# Reading nanobody edits against an Xcc1710-like protein

The target is an Xcc1710-like domain-containing protein from Pseudomonadota.

Target sequence: MTQDFGAASHLITGYEAGMVRVNETIHRTSLIVTPEHVDPQWAPEAFEDLDLACFQALLDAPPEIVLLGTGARLRFPPREIILGFRSRGIGFEVMDTGAACRTYNILMAEGRPVAAALLMIERR

Starting nanobody, numbered sequentially along its chain: QLQLVESGGGLVQAGGSMRLSCAASGTLRIFGMGWHRQAPGKQRELVAKILLIYTTYDDSVKGRFTISRDNTKNTVYLQMNSLKVEDTAVYYCAAATIDSFDWDYWGQGTQVTVSS

A model of the two together, with the target as the first chain:
């Protein structure tokens, strides 16, 4: 990749049920990934725990777009979450976690201010 | 599957305007949609795309063409202004899904002919 990604960038290098790998680090709990940092202590463990307060750090220091990875399949969160971001002019897109990981990498590679808020893919 | 239905196209004089539309239907989730064109004897080229919130244009059409999306109808538009004879081509709508991120789905194409 070109120069801006190699020194400080966080690339999602793998995912499977219960795991997301960022660069060389394996994460087994919900996390937020940005090109500049990883928050491995993002509080919600399950989709049902999501509320707007979960996203306060992203509302305080907003990227251009937030990608919510909802686990193994797409699930739509409460509308107040979506409205909370969009009313502030922040993009908010909901997809399964695998899609969020792949979309994050594409947007990051293009130099876009993106954040991926990822719930783990649940084990069957 | 994903199906793309294009409308618009036809004959227009240089300096004129035209709007193309592309409606997507099906069960697959769309990452992005775009317009490509193929002029006689040339390779197909990207004209404009919209990926999530981001729009991108080929340099030859910047300032003259505008891509937009109607989120309620899963439809993308290409507004083409200040048309030039070199814009003459078959215009194709294409879609990339969240699963592949490639232009795997294509419309039938619509002819745009710009006469001098």
């Amino acid at each position: 990749m070109t120069q801006d990604f190699g020194a400080a960038s966080h690339l999602i290098t793998g995912y499977e049920a219960g795991m997301v790998r960022v660069n060389e680090t394996i994460h087994r709990t919900s996390l937020i990934v940005t090109p500049e940092h990883v928050d491995p202590q993002w509080a919600p463990e399950a989709f049902e725990d999501l509320d707007l307060a979960c996203f306060q750090a992203l509302l305080d220091a907003p990227p251009e777009i937030v990608l919510l990875g909802t686990g193994a399949r797409l699930r739509f969160p409460p509308r107040e979450i979506i409205l909370g971001f969009r009313s502030r002019g922040i993009g908010f897109e909901v997809m399964d976690t695998g899609a969020a990981c792949r979309t994050y990498n594409i947007l990051m590679a293009e130099g876009r201010p993106v954040a991926a808020a990822l719930l783990m893919i649940e084990r069957r | 599957q994903l199906q793309l239905v294009e409308s618009g196209g036809g004959l227009v004089q240089a300096g004129g305007s035209m709007r193309l539309s592309c409606a997507a239907s099906g069960t697959l989730r769309i990452f992005g949609m775009g317009w490509h064109r193929q002029a006689p004897g040339k390779q197909r080229e990207l004209v404009a795309k919209i990926l999530l919130i981001y729009t991108t244009y080929d340099d030859s059409v910047k300032g003259r063409f505008t891509i937009s999306r109607d989120n309620t109808k899963n439809t993308v538009y290409l507004q083409m202004n200040s048309l030039k004879v070199e814009d003459t081509a078959v215009y194709y709508c294409a879609a990339a899904t969240i699963d592949s991120f490639d232009w795997d789905y294509w419309g039938q194409g619509t002819q745009v002919t710009v006469s001098s």

All structures and binding outcomes here are computed predictions, not laboratory measurements.

## Candidate 1: phenylalanine 31 to leucine

What happens when the nanobody's phenylalanine 31, in the CDR1 loop, becomes leucine?

Result: Predicted binding is improved, and this candidate becomes the baseline. Phe31 rests against target Thr103, which the smaller leucine only grazes. Elsewhere, nanobody Lys49 gains a salt bridge to target Glu110, Leu51 meets target Leu107, and Thr56 hydrogen-bonds to target Arg112. Removing the ring may let the CDR2 loop settle closer.

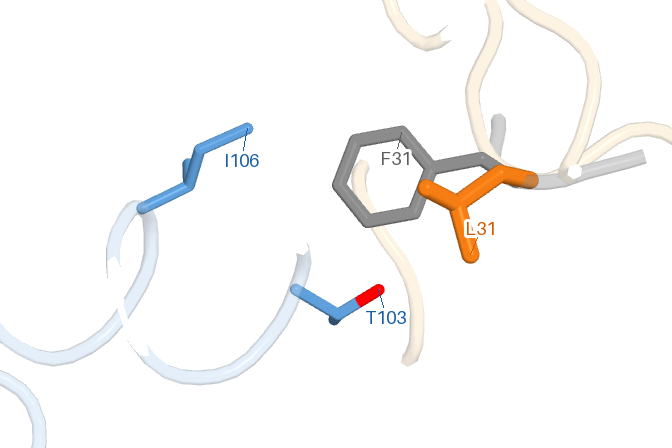
Phenylalanine 31 (old side chain, gray) to leucine (new, orange), with target Thr103 and Ile106 in blue. Only one of the repeated predictions is pictured each time, with dashes for its possible hydrogen bonds; a bond that most other predictions lack is treated as absent in the text.

## Candidate 2: tyrosine 54 to leucine

How does the design fare when tyrosine 54, in CDR2, becomes leucine?

Result: It is a poorer predicted binder, so the baseline stays. Tyr54 hydrogen-bonds to target Glu64 and lies against Glu64, Ile65, Leu107 and Arg112. Leucine loses the hydrogen bond and the Ile65 contact, and nanobody Leu51 parts from target Leu107. Together these losses probably explain the decline.

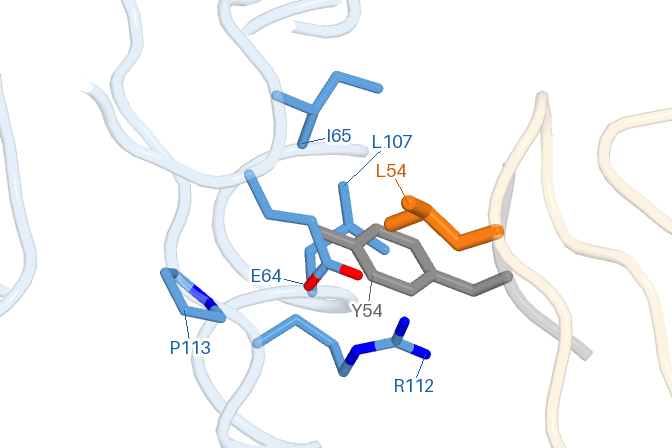
Tyrosine 54 to leucine, with target Glu64, Ile65, Leu107 and Arg112.

## Candidate 3: arginine 29 to serine

What follows from changing arginine 29, in CDR1, to serine?

Result: The candidate underperforms the baseline in silico and is set aside. Arg29 donates a hydrogen bond to the backbone of target Val94, in a strand. Serine makes no lasting contact, probably because it is too short.

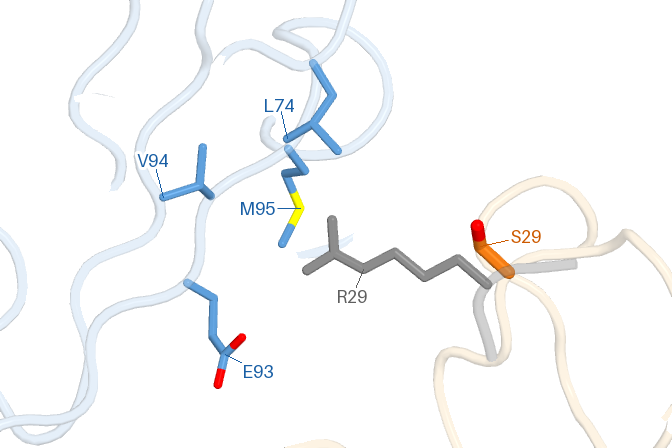
Arginine 29 to serine, with target Leu74, Glu93 and Val94.

## Candidate 4: isoleucine 53 to glutamate

What if isoleucine 53, in CDR2, becomes glutamate?

Result: Predicted binding is greatly reduced, and isoleucine stays. Ile53 makes a hydrophobic contact with target Ile65, whereas the variant cannot be placed reliably. A carboxylate is costly to bury against a nonpolar side chain, and nearby target Glu64 may repel it.

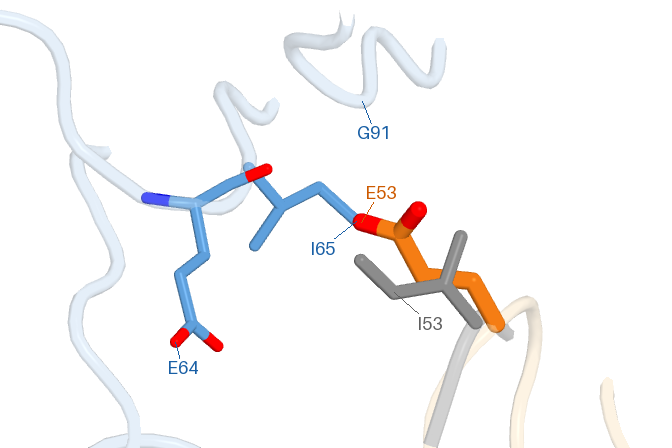
Isoleucine 53 to glutamate, overlaid on the baseline pose, with target Glu64, Ile65 and Gly91.

## Candidate 5: arginine 29 to leucine

How does changing the nanobody's arginine 29 to leucine affect the prediction?

Result: The edit is expected to reduce affinity sharply and is dropped. No dependable binding arrangement emerges. Leucine offers bulk, but its side chain cannot hydrogen-bond to the backbone of target Val94, which suggests that bulk alone is insufficient here.

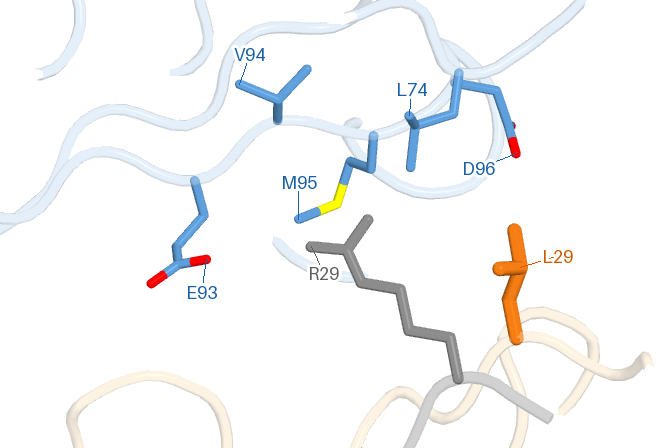
Arginine 29 to leucine, with target Leu74, Glu93 and Val94.

## Candidate 6: lysine 49 to asparagine

What is the effect of changing lysine 49, in CDR2, to asparagine?

Result: This is a much poorer predicted binder, so lysine remains. Lys49 forms a salt bridge with Glu110 on a target helix. Asparagine is shorter and neutral, and losing the charge pair may be why the nanobody's placement becomes uncertain.

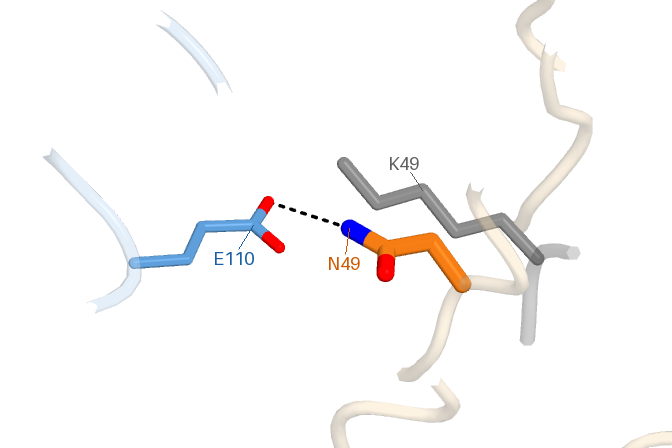
Lysine 49 to asparagine, with target Glu110.

## Candidate 7: aspartate 99 to serine

What happens when aspartate 99, in CDR3, becomes serine?

Result: The candidate outperforms the baseline in silico and replaces it. Although Asp99 pairs with target Arg102 in the starting design, in the Leu31 design it sits near the similarly negative target Asp96. Serine only brushes Arg102, so the benefit plausibly comes from relieving repulsion. Nanobody Phe101 also gains contact with target Ala99.

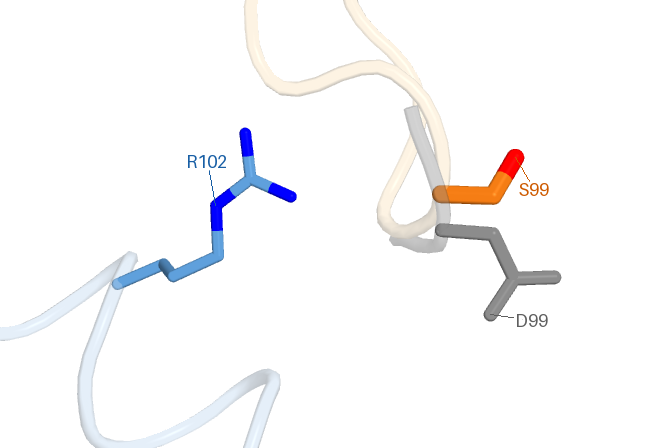
Aspartate 99 to serine, with target Arg102.

## Candidate 8: tyrosine 54 to tryptophan

With Leu31 and Ser99 in the nanobody, what does changing tyrosine 54 to tryptophan do?

Result: Predicted binding is strongly reduced, and the baseline stands. The variant has no trustworthy pose. Tryptophan is still aromatic, but its larger rings may not fit among target Ile65, Leu107 and Arg112 while keeping tyrosine's hydrogen bond to Glu64.

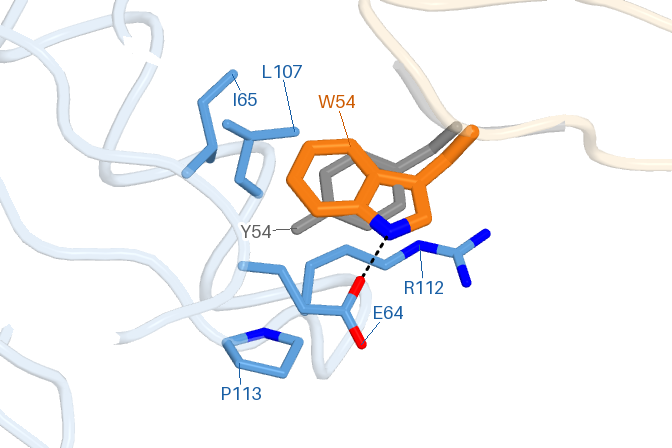
Tyrosine 54 to tryptophan, with target Glu64, Ile65, Leu107 and Arg112.

## Candidate 9: tyrosine 54 to arginine

What if the nanobody's tyrosine 54 becomes arginine?

Result: The candidate underperforms badly in silico and is discarded. Arginine could in principle pair with target Glu64, but no convincing complex appears. It may be repelled by target Arg112 and cover Ile65 and Leu107 less well than tyrosine's ring.

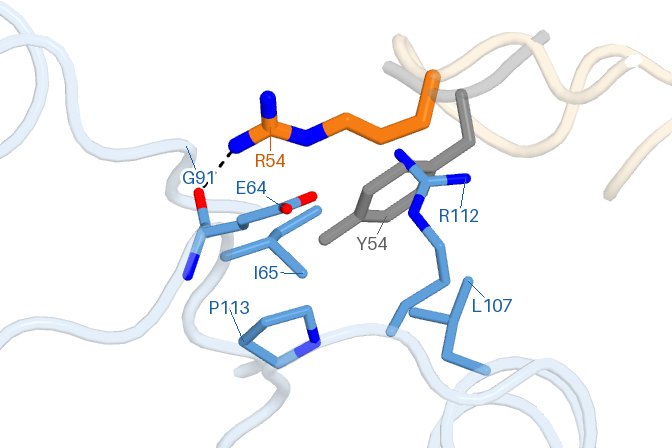
Tyrosine 54 to arginine, with target Glu64, Ile65, Leu107 and Arg112.

## Candidate 10: leucine 51 to methionine

How does the design respond when leucine 51, in CDR2, becomes methionine?

Result: It becomes a far poorer predicted binder, so leucine is kept. Leu51 nestles against target Leu107, while the variant's position is unresolved. Flexible methionine may fit less snugly than branched leucine, though the contacts do not explain so large a drop.

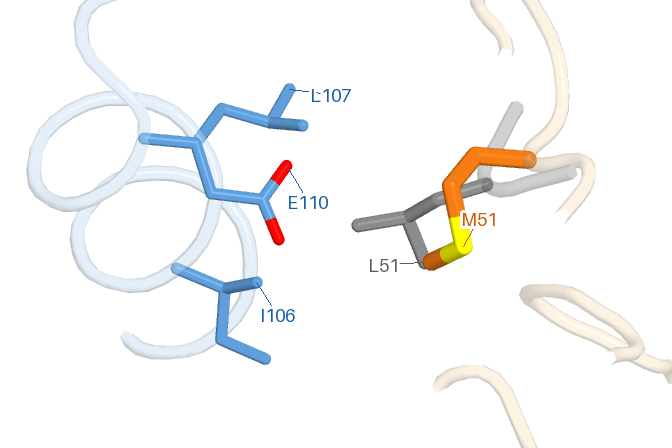
Leucine 51 to methionine, overlaid on the baseline pose, with target Ile106, Leu107 and Glu110.

## Candidate 11: tyrosine 54 to lysine

What comes of changing the nanobody's tyrosine 54 to lysine?

Result: A large reduction in affinity is expected, and tyrosine stays. The variant finds no reliable seat. As with arginine, a possible charge pair with target Glu64 seems unable to replace the ring's packing.

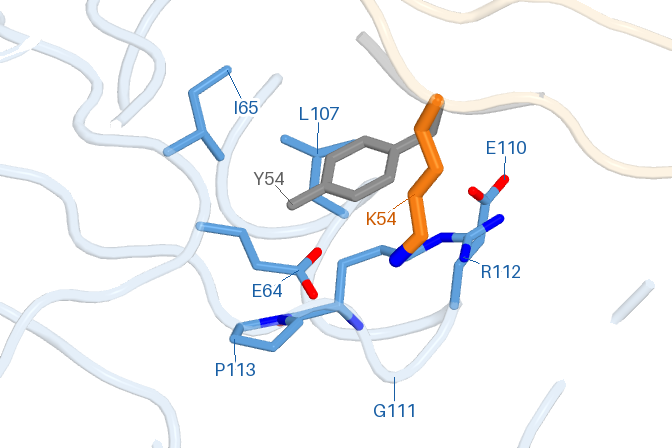
Tyrosine 54 to lysine, overlaid on the baseline pose, with target Glu64, Ile65, Leu107 and Arg112.

## Candidate 12: tyrosine 54 to leucine, alongside Ser99

How does tyrosine 54 to leucine fare now that the baseline carries Ser99?

Result: Predicted binding is greatly reduced, and the edit is dropped. Leucine touches the same target residues as tyrosine but lacks the hydrogen bond to Glu64, suggesting that this bond matters. Other contacts shift too: nanobody Ile53 moves from target Ile65 to Gly91, Phe101 leaves target Ala99, and Leu31 settles against target Thr103.

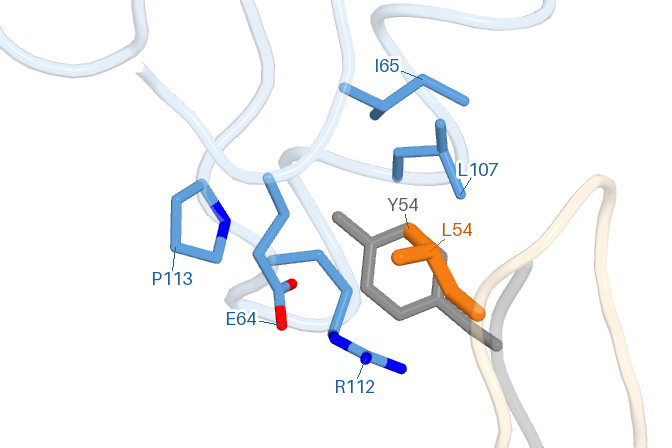
Tyrosine 54 to leucine, with target Glu64, Ile65, Leu107 and Arg112.

## Candidate 13: arginine 29 to aspartate

What happens when the nanobody's arginine 29 becomes aspartate?

Result: This much poorer predicted binder leaves the baseline in place. In the current baseline, Arg29 both hydrogen-bonds to the backbone of target Val94 and forms a salt bridge with target Glu93. Short, negative aspartate probably loses both and repels Glu93, although its pose is too uncertain to show this.

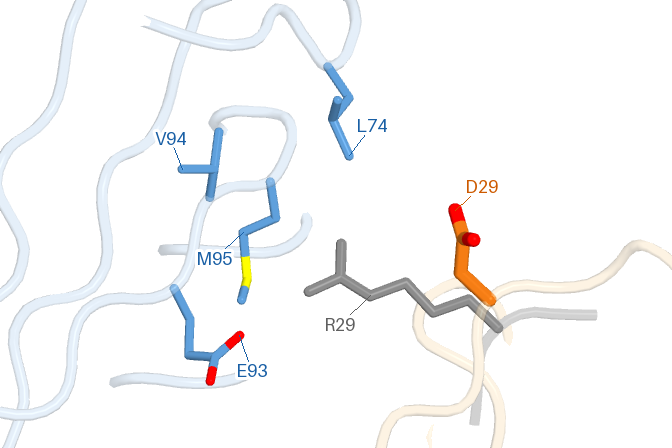
Arginine 29 to aspartate, with target Leu74, Glu93 and Val94.

## Candidate 14: tyrosine 54 to glutamate

What does changing the nanobody's tyrosine 54 to glutamate do?

Result: The candidate underperforms by a wide margin in silico and is set aside. No clear binding mode emerges. Glutamate removes the ring and would put a negative charge beside target Glu64, probably replacing a hydrogen bond with repulsion.

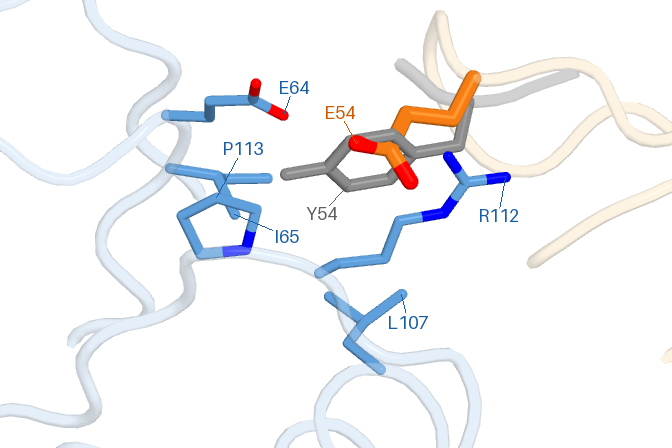
Tyrosine 54 to glutamate, overlaid on the baseline pose, with target Glu64, Ile65, Leu107 and Arg112.

## Candidate 15: isoleucine 98 to phenylalanine

What if isoleucine 98, in CDR3, becomes phenylalanine?

Result: The edit is expected to enhance affinity and joins the baseline. Ile98 touches target Met95 and Ala99, whereas Phe98 keeps only Met95. Nanobody Arg29 gains contact with target Leu74 but loses its salt bridge to Glu93. Aromatic rings often pair favorably with methionine, which may help, but the contacts alone do not explain the gain.

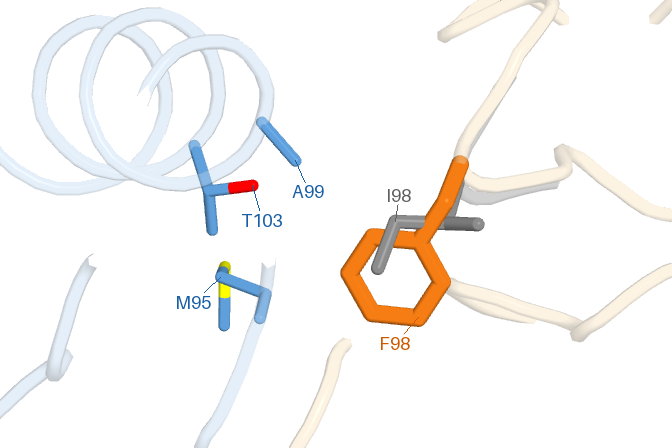
Isoleucine 98 to phenylalanine, with target Met95, Ala99 and Thr103.

## Candidate 16: tyrosine 54 to histidine

How does the design fare when the nanobody's tyrosine 54 becomes histidine?

Result: Predicted binding is sharply reduced, so tyrosine is retained. The variant cannot be positioned with confidence. Histidine is aromatic and can hydrogen-bond, but it may be too short to reach target Glu64 while covering Ile65, Leu107 and Arg112.

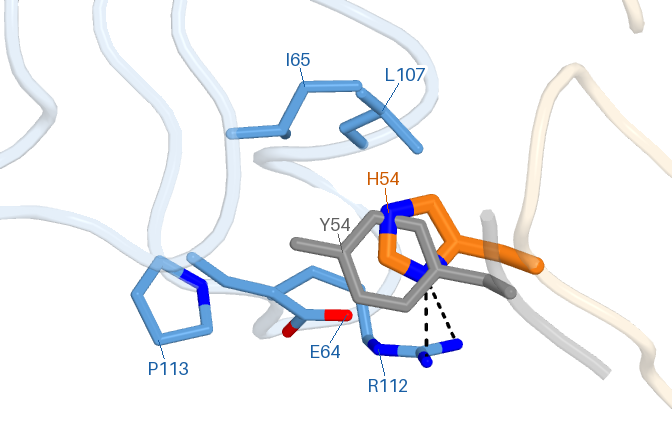
Tyrosine 54 to histidine, with target Glu64, Ile65, Leu107 and Arg112.

## What the predictions favor

The best design is candidate 15, a far better predicted binder than the start, with a confidently modelled interface. It combines phenylalanine 31 to leucine, aspartate 99 to serine and isoleucine 98 to phenylalanine.

Final sequence: QLQLVESGGGLVQAGGSMRLSCAASGTLRILGMGWHRQAPGKQRELVAKILLIYTTYDDSVKGRFTISRDNTKNTVYLQMNSLKVEDTAVYYCAAATFSSFDWDYWGQGTQVTVSS

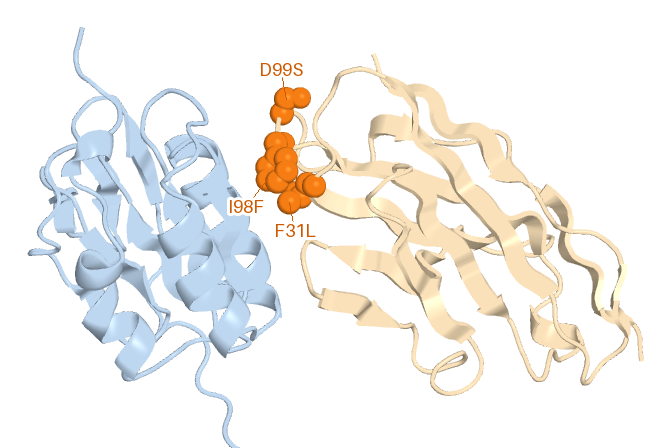
The final complex, with the target pale blue, the nanobody pale orange and the side chains that differ from the start as orange spheres.

CDR2 carries much of the modelled interface. The predictions favor tyrosine at nanobody position 54, where it combines ring packing with a hydrogen bond to target Glu64. Around it, they favor branched hydrophobic side chains, Leu51 against target Leu107 and Ile53 against target Ile65, and positive Lys49 opposite target Glu110. Nanobody Leu52, Thr55 and Thr56 also touch the target, as does Phe101 in CDR3, but alternatives there are untested.

In CDR1, the predictions prefer Arg29, long enough to hydrogen-bond to the target's Val94 backbone, and leucine over phenylalanine at 31. In CDR3, they prefer aromatic Phe98 against target Met95 and small, neutral Ser99. They argue against acidic side chains at nanobody positions 29, 53, 54 and 99, each near a target carboxylate, and against assuming that a similar side chain can stand in for Leu51 or Tyr54.